User: The target is TrmO, a tRNA (N6-threonylcarbamoyladenosine(37)-N6)-methyltransferase from Methanobacteriaceae, or possibly one domain of it. The binder is a nanobody, numbered sequentially rather than by an antibody scheme.

Target: MKSNLRDIMDEEIIFRPIGYVQSPYDDVDNMPKSTRQSGDVEAKMIINEEYIESMSSMKAGEEYMVLFYFHKSKGFKQRVPFMGNGPIKGLFSTHAPNRPNPIGVSTIRIKEIDGNVITFTGVDMLDGTPVLDIKDIL

Starting binder: QVQLVESGGGLVQAGGSLRLSCVVSGSVSSVYKYGWYRQAPGKQRELVAAIYSNGNTLYVDSVKGRFTISKDNAKKTVYLQMNSLKPEDTADYFCNLKRGPIGDDSVWGQGTQVTVSS

Predicted complex (target, then binder):
Amino acid sequence: MKSNLRDIMDEEIIFRPIGYVQSPYDDVDNMPKSTRQSGDVEAKMIINEEYIESMSSMKAGEEYMVLFYFHKSKGFKQRVPFMGNGPIKGLFSTHAPNRPNPIGVSTIRIKEIDGNVITFTGVDMLDGTPVLDIKDIL
Amino acid sequence: QVQLVESGGGLVQAGGSLRLSCVVSGSVSSVYKYGWYRQAPGKQRELVAAIYSNGNTLYVDSVKGRFTISKDNAKKTVYLQMNSLKPEDTADYFCNLKRGPIGDDSVWGQGTQVTVSS
């Protein structure tokens, strides 16, 4: 039985994607630096059909929090320039994609839901980005 | 072993239409998406439209409502129907195949020139 703090810190926690993103951004260099910079760009989130009942209360016009994985992230530094060129801050005071666990979080606005496909705005994800979770706002 | 050959480019007056074709030859074991990209002189190559293996399509805002991407599996051909062409659409147009969502599994064609005169 693993019951002390060191055993907890050594455990691996495994996430399985619930879906993925189809987006017009296929290169990190073409990405907006934040959700606010993406404007009206649309993308699609393809949710695995086994979770379609979990989508049942979602509606067009609503905002949702999407947790996703930076699948092209490599390594990290504990201190980084804020937004790439600002003052140096500790990593956990930033949204830098290179992190110990490269989990991204963005607020999206639903445009349309068709079966397991969500069309949304607020896109700051590369094409092919795995989706880890979706939560309501607040 | 997979090759993409584009055709259908040319000179057209503003407001006109063209249909680009991308013939896929060779053995294709998997497809994530096909894309049409364009590059004007001195500018970066940009996505125009994509068609995914699940049938979903995406378009950049500047071509929505004017361009349609489609695929004919029997002819192994990807099309870009371009309507209401504008001088700003002048570019080299390239077909792209990506085999998986992750990694650099891309195949590019050699391109076809589209020139839209005012």
């Amino acid at each position: 039985m693993k019951s002390n703090l060191r055993d907890i810190m050594d455990e691996e926690i495994i996430f399985r994607p619930i879906g993925y993103v189809q987006s017009p951004y296929d290169d990190v260099d073409n990405m907006p630096k934040s959700t606010r910079q993406s404007g009206d760009v649309e993308a699609k989130m393809i949710i695995n059909e086994e979770y379609i009942e979990s989508m049942s209360s979602m509606k067009a016009g609503e905002e949702y929090m999407v947790l996703f994985y930076f699948h092209k992230s490599k390594g990290f530094k504990q201190r980084v320039p804020f937004m790439g060129n600002g003052p140096i801050k500790g990593l956990f005071s930033t949204h830098a994609p290179n992190r110990p666990n490269p989990i991204g979080v963005s607020t999206i606005r639903i445009k349309e839901i068709d079966g397991n496909v969500i069309t949304f705005t607020g896109v700051d994800m590369l094409d092919g980005t795995p989706v880890l979770d979706i939560k309501d706002i607040l | 072993q997979v090759q993409l050959v584009e055709s259908g480019g040319g000179l057209v007056q503003a407001g006109g239409s063209l249909r680009l074709s991308c013939v896929v030859s060779g053995s294709v074991s998997s497809v994530y998406k096909y894309g049409w990209y364009r590059q004007a002189p001195g500018k970066q190559r940009e996505l125009v439209a994509a068609i995914y293996s699940n049938g979903n399509t995406l378009y950049v805002d500047s071509v929505k409502g004017r361009f349609t991407i489609s695929k004919d599996n029997a002819k192994k051909t990807v099309y870009l129907q371009m309507n209401s062409l504008k001088p700003e659409d002048t570019a080299d147009y390239f077909c792209n195949l990506k085999r998986g969502p992750i990694g650099d599994d891309s195949v590019w064609g050699q391109g076809t020139q589209v020139t839209v005169s005012s």

Where does it sit?

Model: It covers target strand residues Q22 and K44 and loop residues including P24, D26, H71 and D127. All structures and outcomes here are model predictions, untested by experiment.

User: Evaluate the effect of G100S, in the binder's CDR3, on affinity.

Model: No discernible effect is predicted. Neither glycine nor serine makes lasting contact with the target. Binder Y32 gains contact with target Y20, but the starting design remains the running best.

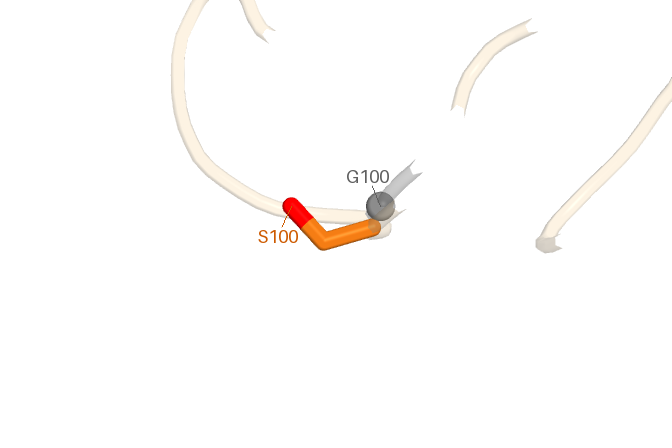
G100S has no target residue near enough to draw; close-ups show old side chains gray, new ones orange and target residues blue. Throughout, dashed lines are the polar contacts of just the one model drawn; the text goes by what most predictions agree on, which may be fewer bonds.

User: Say we engineer Y32L in CDR1 and I102F in CDR3. Gain, loss or no real change?

Model: A large predicted loss. Binder Y32 lies against target D127 and hydrogen-bonds to it, which leucine's side chain cannot do, while binder I102 touches target H71. The candidate has no reliable pose, and either mutation could be responsible.

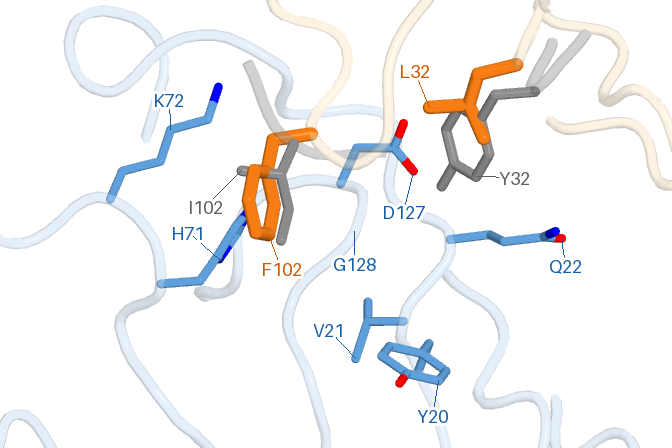
Y32L and I102F, with target Y20, H71 and D127.

User: Imagine a version differing from the running best only by Y32K. How does its affinity compare?

Model: Much lower, by prediction, with no dependable pose. Lysine could in principle pair with target D127, so the result suggests that a flexible positive charge cannot replace the ring.

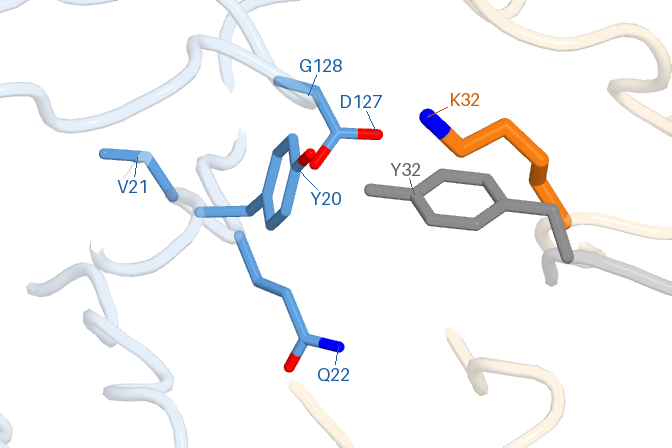
Y32K, with target Y20, Q22 and D127.

User: Evaluate Y52R with T57W, both in CDR2.

Model: Predicted affinity falls sharply. Binder Y52 rests against target Q22 and D127 and hydrogen-bonds to D127, whereas binder T57 only grazes target K44. No convincing pose emerges. Losing the tyrosine is the likelier cause, though this pair cannot establish that.

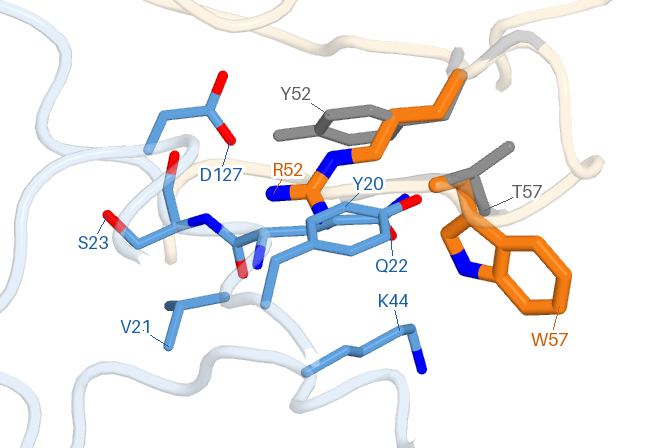
Y52R and T57W overlaid on the earlier design's pose, with target Q22, K44 and D127.

User: Say we combine Y32K with P101H in CDR3. Gain or loss?

Model: A large computed loss, without a trustworthy pose. Binder P101 only brushes target H71, D127 and G128. Y32K alone already costs heavily, so we learn just that histidine does not rescue it.

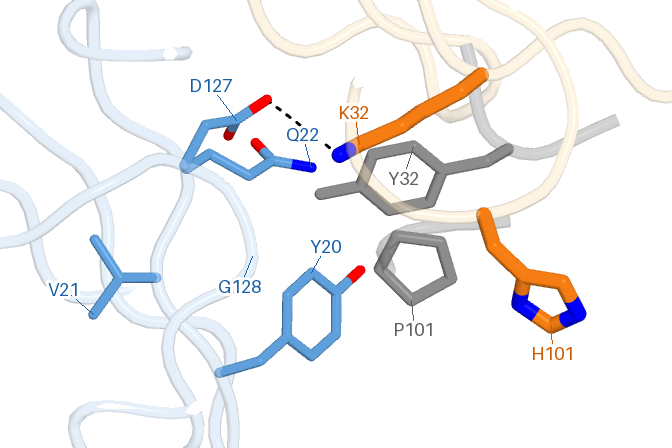
Y32K and P101H, with target Y20, D127 and G128.

User: Imagine only Y52G. How does that compare?

Model: Far lower affinity is expected, and the pose is unresolved. Glycine removes both the ring against target Q22 and D127 and the hydroxyl available to D127, apparently leaving this patch unsupported.

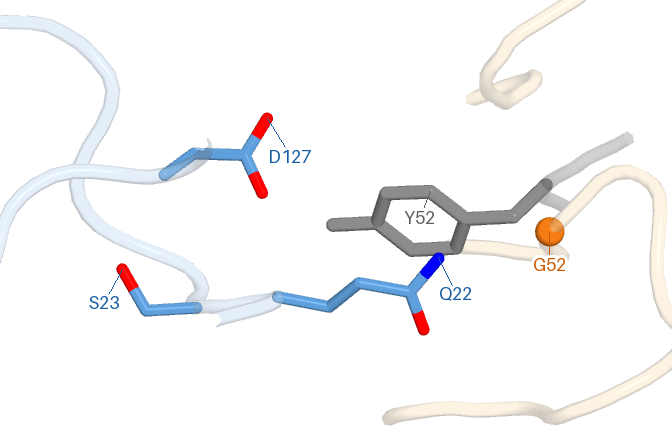
Y52G, with target Q22, S23 and D127.

User: Evaluate the effect of Y52H.

Model: Modelled affinity drops steeply, again with no reliable pose. Histidine is aromatic and can hydrogen-bond, but it is shorter, so it may not fill tyrosine's place against target Q22 and D127.

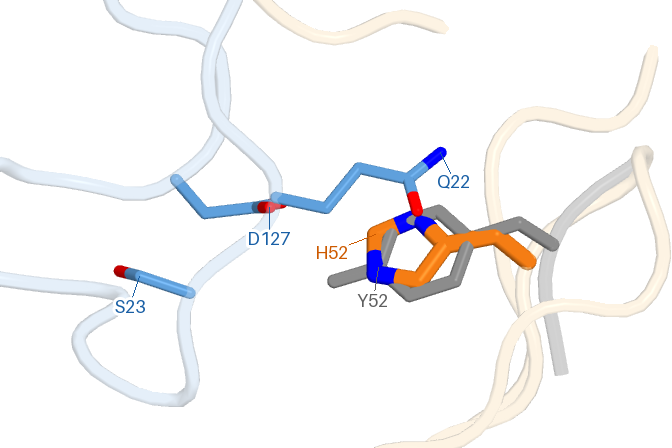
Y52H, with target Q22, S23 and D127.

User: Say we put N54D into CDR2. What happens to binding?

Model: A predicted gain, making this the running best. Asparagine and aspartate both hydrogen-bond to target Q22, and the charged form may be the stronger acceptor. Binder Y32 also picks up target Y20, but it does so with G100S to no benefit, so the contacts leave the gain largely unexplained.

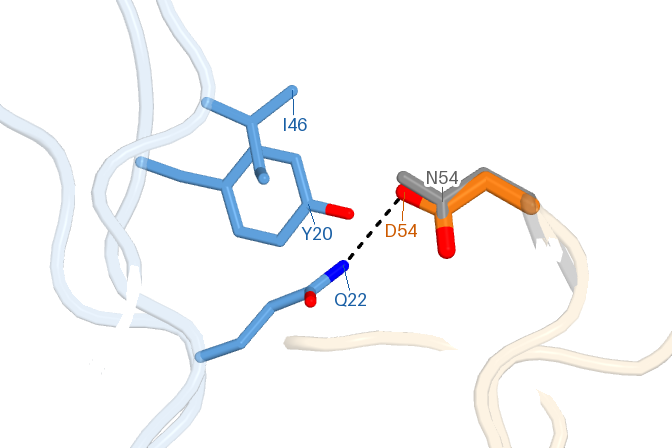
N54D, with target Y20, Q22 and I46.

User: Imagine the running best with Y32W. How does it compare?

Model: Higher predicted affinity, so W32 is carried forward with D54. Tyrosine contacts target Y20 and D127, hydrogen-bonding to D127 and the G128 backbone. Tryptophan gives up that backbone bond but keeps a bond to D127 and spreads across Y20, V21, Q22, D127 and G128. The broader ring plausibly covers this strand and loop better.

In CDR3, binder P101 settles against target Y20 and G128, and binder I102 against Y20. Binder K64 loses its salt bridge to target E42, while binder K98 no longer sits near the like charge of target K72.

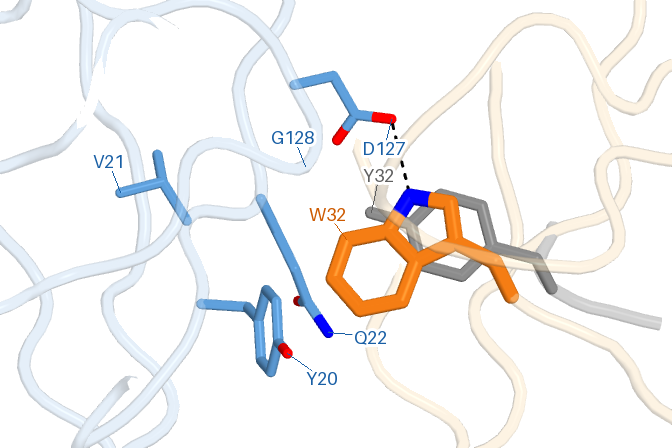
Y32W, with target Y20, V21, Q22, D127 and G128.

User: Evaluate N56T, in CDR2.

Model: Computed affinity decreases. Binder N56 hydrogen-bonds to target Q22 and leans on K44. Threonine touches both without that bond, and binder D54 loses its own bond to Q22. The shorter, branched side chain seems to disturb the polar network there.

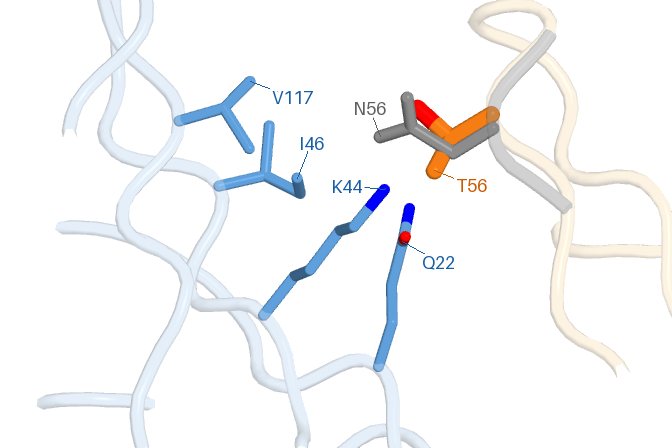
N56T, with target Q22, K44 and I46.

User: Say we now introduce Y52R by itself. Gain or loss?

Model: A large predicted loss, with no credible pose. Arginine is therefore damaging without T57W, at least in this background. Its charge might suit target D127, but it probably cannot reproduce tyrosine's fit against Q22 and D127.

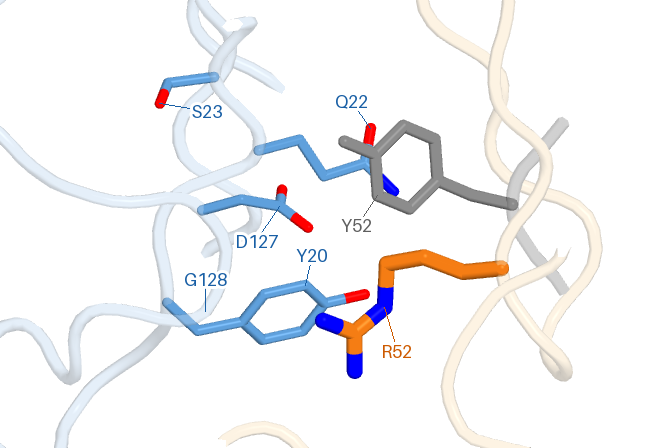
Y52R, with target Q22, S23 and D127.

User: Imagine reverting with D54N and adding D104E in CDR3. How does affinity compare?

Model: It is predicted to be roughly unchanged, and the running best stays. Binder N54 still hydrogen-bonds to target Q22. Binder D104 forms a salt bridge with target K72, which glutamate scarcely touches. The mutations are not separated here, but the result cautions against treating either aspartate as essential.

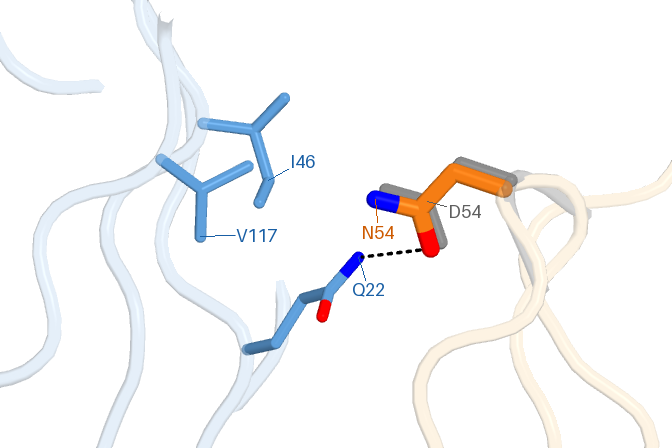
D54N, with target Q22, I46 and V117.

User: Evaluate I102T with G103S, both in CDR3.

Model: Predicted affinity increases, and both join the running best. Binder I102 contacts target Y20, H71 and P130, and threonine keeps H71 and P130. Binder G103 skims target H71 and K72, while serine makes no persistent contact. Meanwhile, binder K98 gains a salt bridge to target D127 and a hydrogen bond to its backbone. The loop may shift to let this lysine engage, though neither mutation can be credited alone.

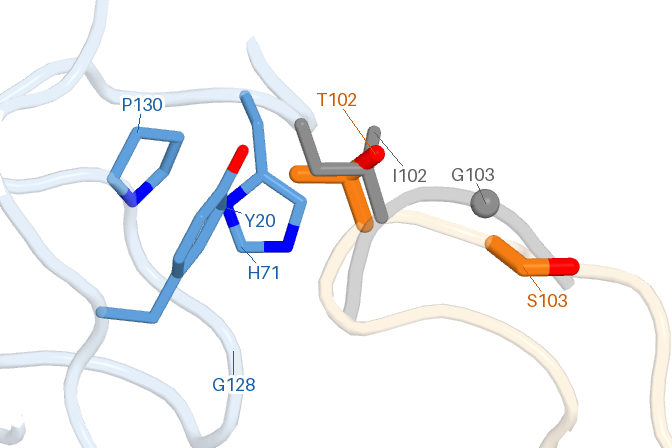
I102T and G103S, with target Y20, H71, G128 and P130.

User: Say we go back to tyrosine with W32Y. Gain or loss?

Model: A modelled loss. Tyrosine keeps target Y20 and the bond to D127 but loses tryptophan's contacts with V21, Q22 and G128. Around target D127, binder K33 loses its packing and binder K98 its backbone bond. Binder L58 shifts from target P24 toward Q22 and K44, and the salt bridge from binder K64 to target E42 returns, evidently without compensating. This supports the value of the larger ring.

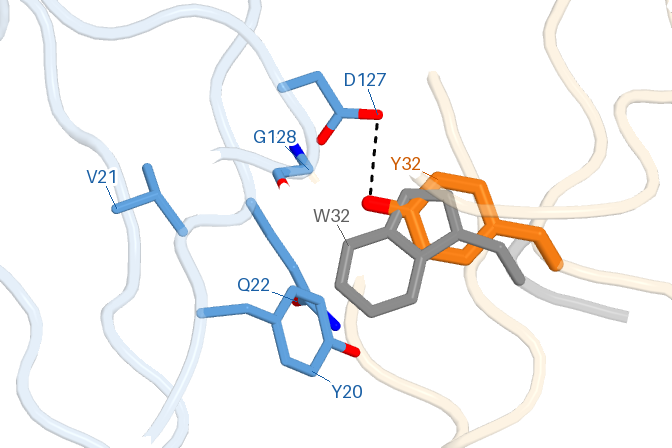
W32Y, with target Y20, V21, Q22, D127 and G128.

User: Imagine Y52H in this background. How does it compare?

Model: Much lower predicted affinity, although this time there is a pose to inspect. Histidine keeps contact with target Q22 and the hydrogen bond to D127, but no longer lies against D127. Binder W32 loses target V21, and binder L58 trades target P24 for Q22. The bond alone appears insufficient without tyrosine's shape.

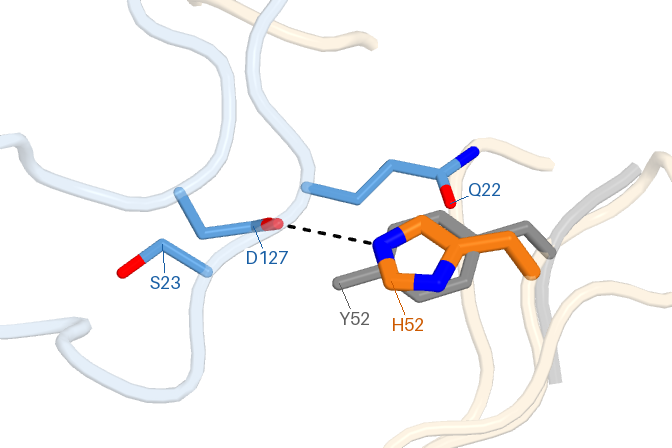
Y52H, with target Q22, S23 and D127.

User: Evaluate L58R, in CDR2.

Model: Affinity is expected to decrease. Like leucine, arginine rests against target S23 and P24, and it adds a hydrogen bond to the Q22 backbone. However, binder framework residue L47 loses target P24, and binder K98 loses its salt bridge and backbone bond to target D127. The new bond seems to come at the expense of the wider fit.

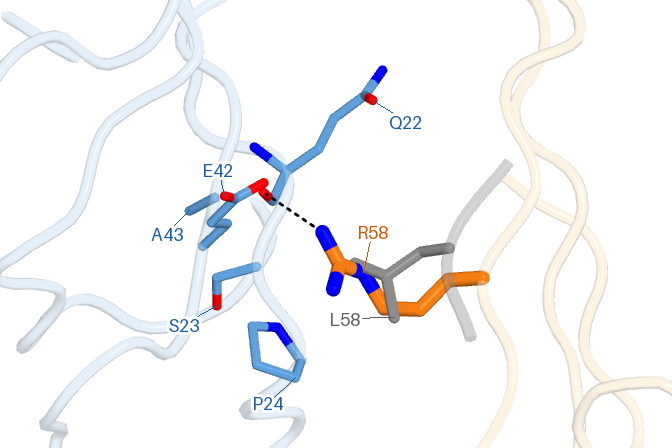
L58R, with target Q22, S23 and P24.

User: Say we engineer N56V with L58M. Gain, loss or no real change?

Model: A predicted loss. Valine touches target Q22 and K44 but cannot make asparagine's hydrogen bond to Q22. Methionine keeps leucine's contacts with S23 and P24 and adds Q22. The resemblance to N56T points toward the missing bond, though methionine's share is unknown.

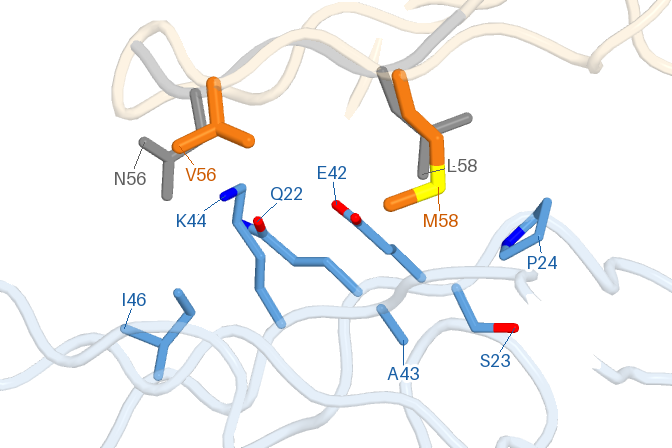
N56V and L58M, with target Q22, S23, P24 and K44.

User: Which design is best overall?

Model: The one carrying Y32W, N54D, I102T and G103S. It is predicted to bind far better than the start, with moderate confidence in its interface.

Final binder: QVQLVESGGGLVQAGGSLRLSCVVSGSVSSVWKYGWYRQAPGKQRELVAAIYSDGNTLYVDSVKGRFTISKDNAKKTVYLQMNSLKPEDTADYFCNLKRGPTSDDSVWGQGTQVTVSS

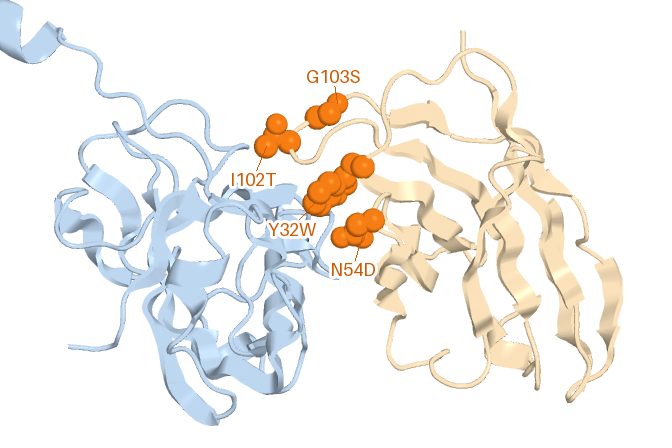
The final complex, with the target pale blue, the binder pale orange and side chains that differ from the start as orange spheres.

User: What does this target want from a binder?

Model: The predictions favor large aromatic side chains that both pack and hydrogen-bond around target Q22 and D127: tryptophan at binder position 32 and tyrosine at 52. Target Q22 also suits polar partners, asparagine at 56 and aspartate, or perhaps asparagine, at 54. In CDR3, T102 and S103 are favored as a pair, with K98 reaching target D127.

Binder K33 pairs with target D26 and D127, Y37 hydrogen-bonds to D26, and L47 joins L58 against P24, although K33, Y37 and L47 are never varied.

The predictions argue against lysine at 32, arginine, histidine or glycine at 52, arginine at 58, and giving up the hydrogen bond from 56. Despite the negative charge on target D127, swapping either aromatic for a positive residue is strongly disfavored.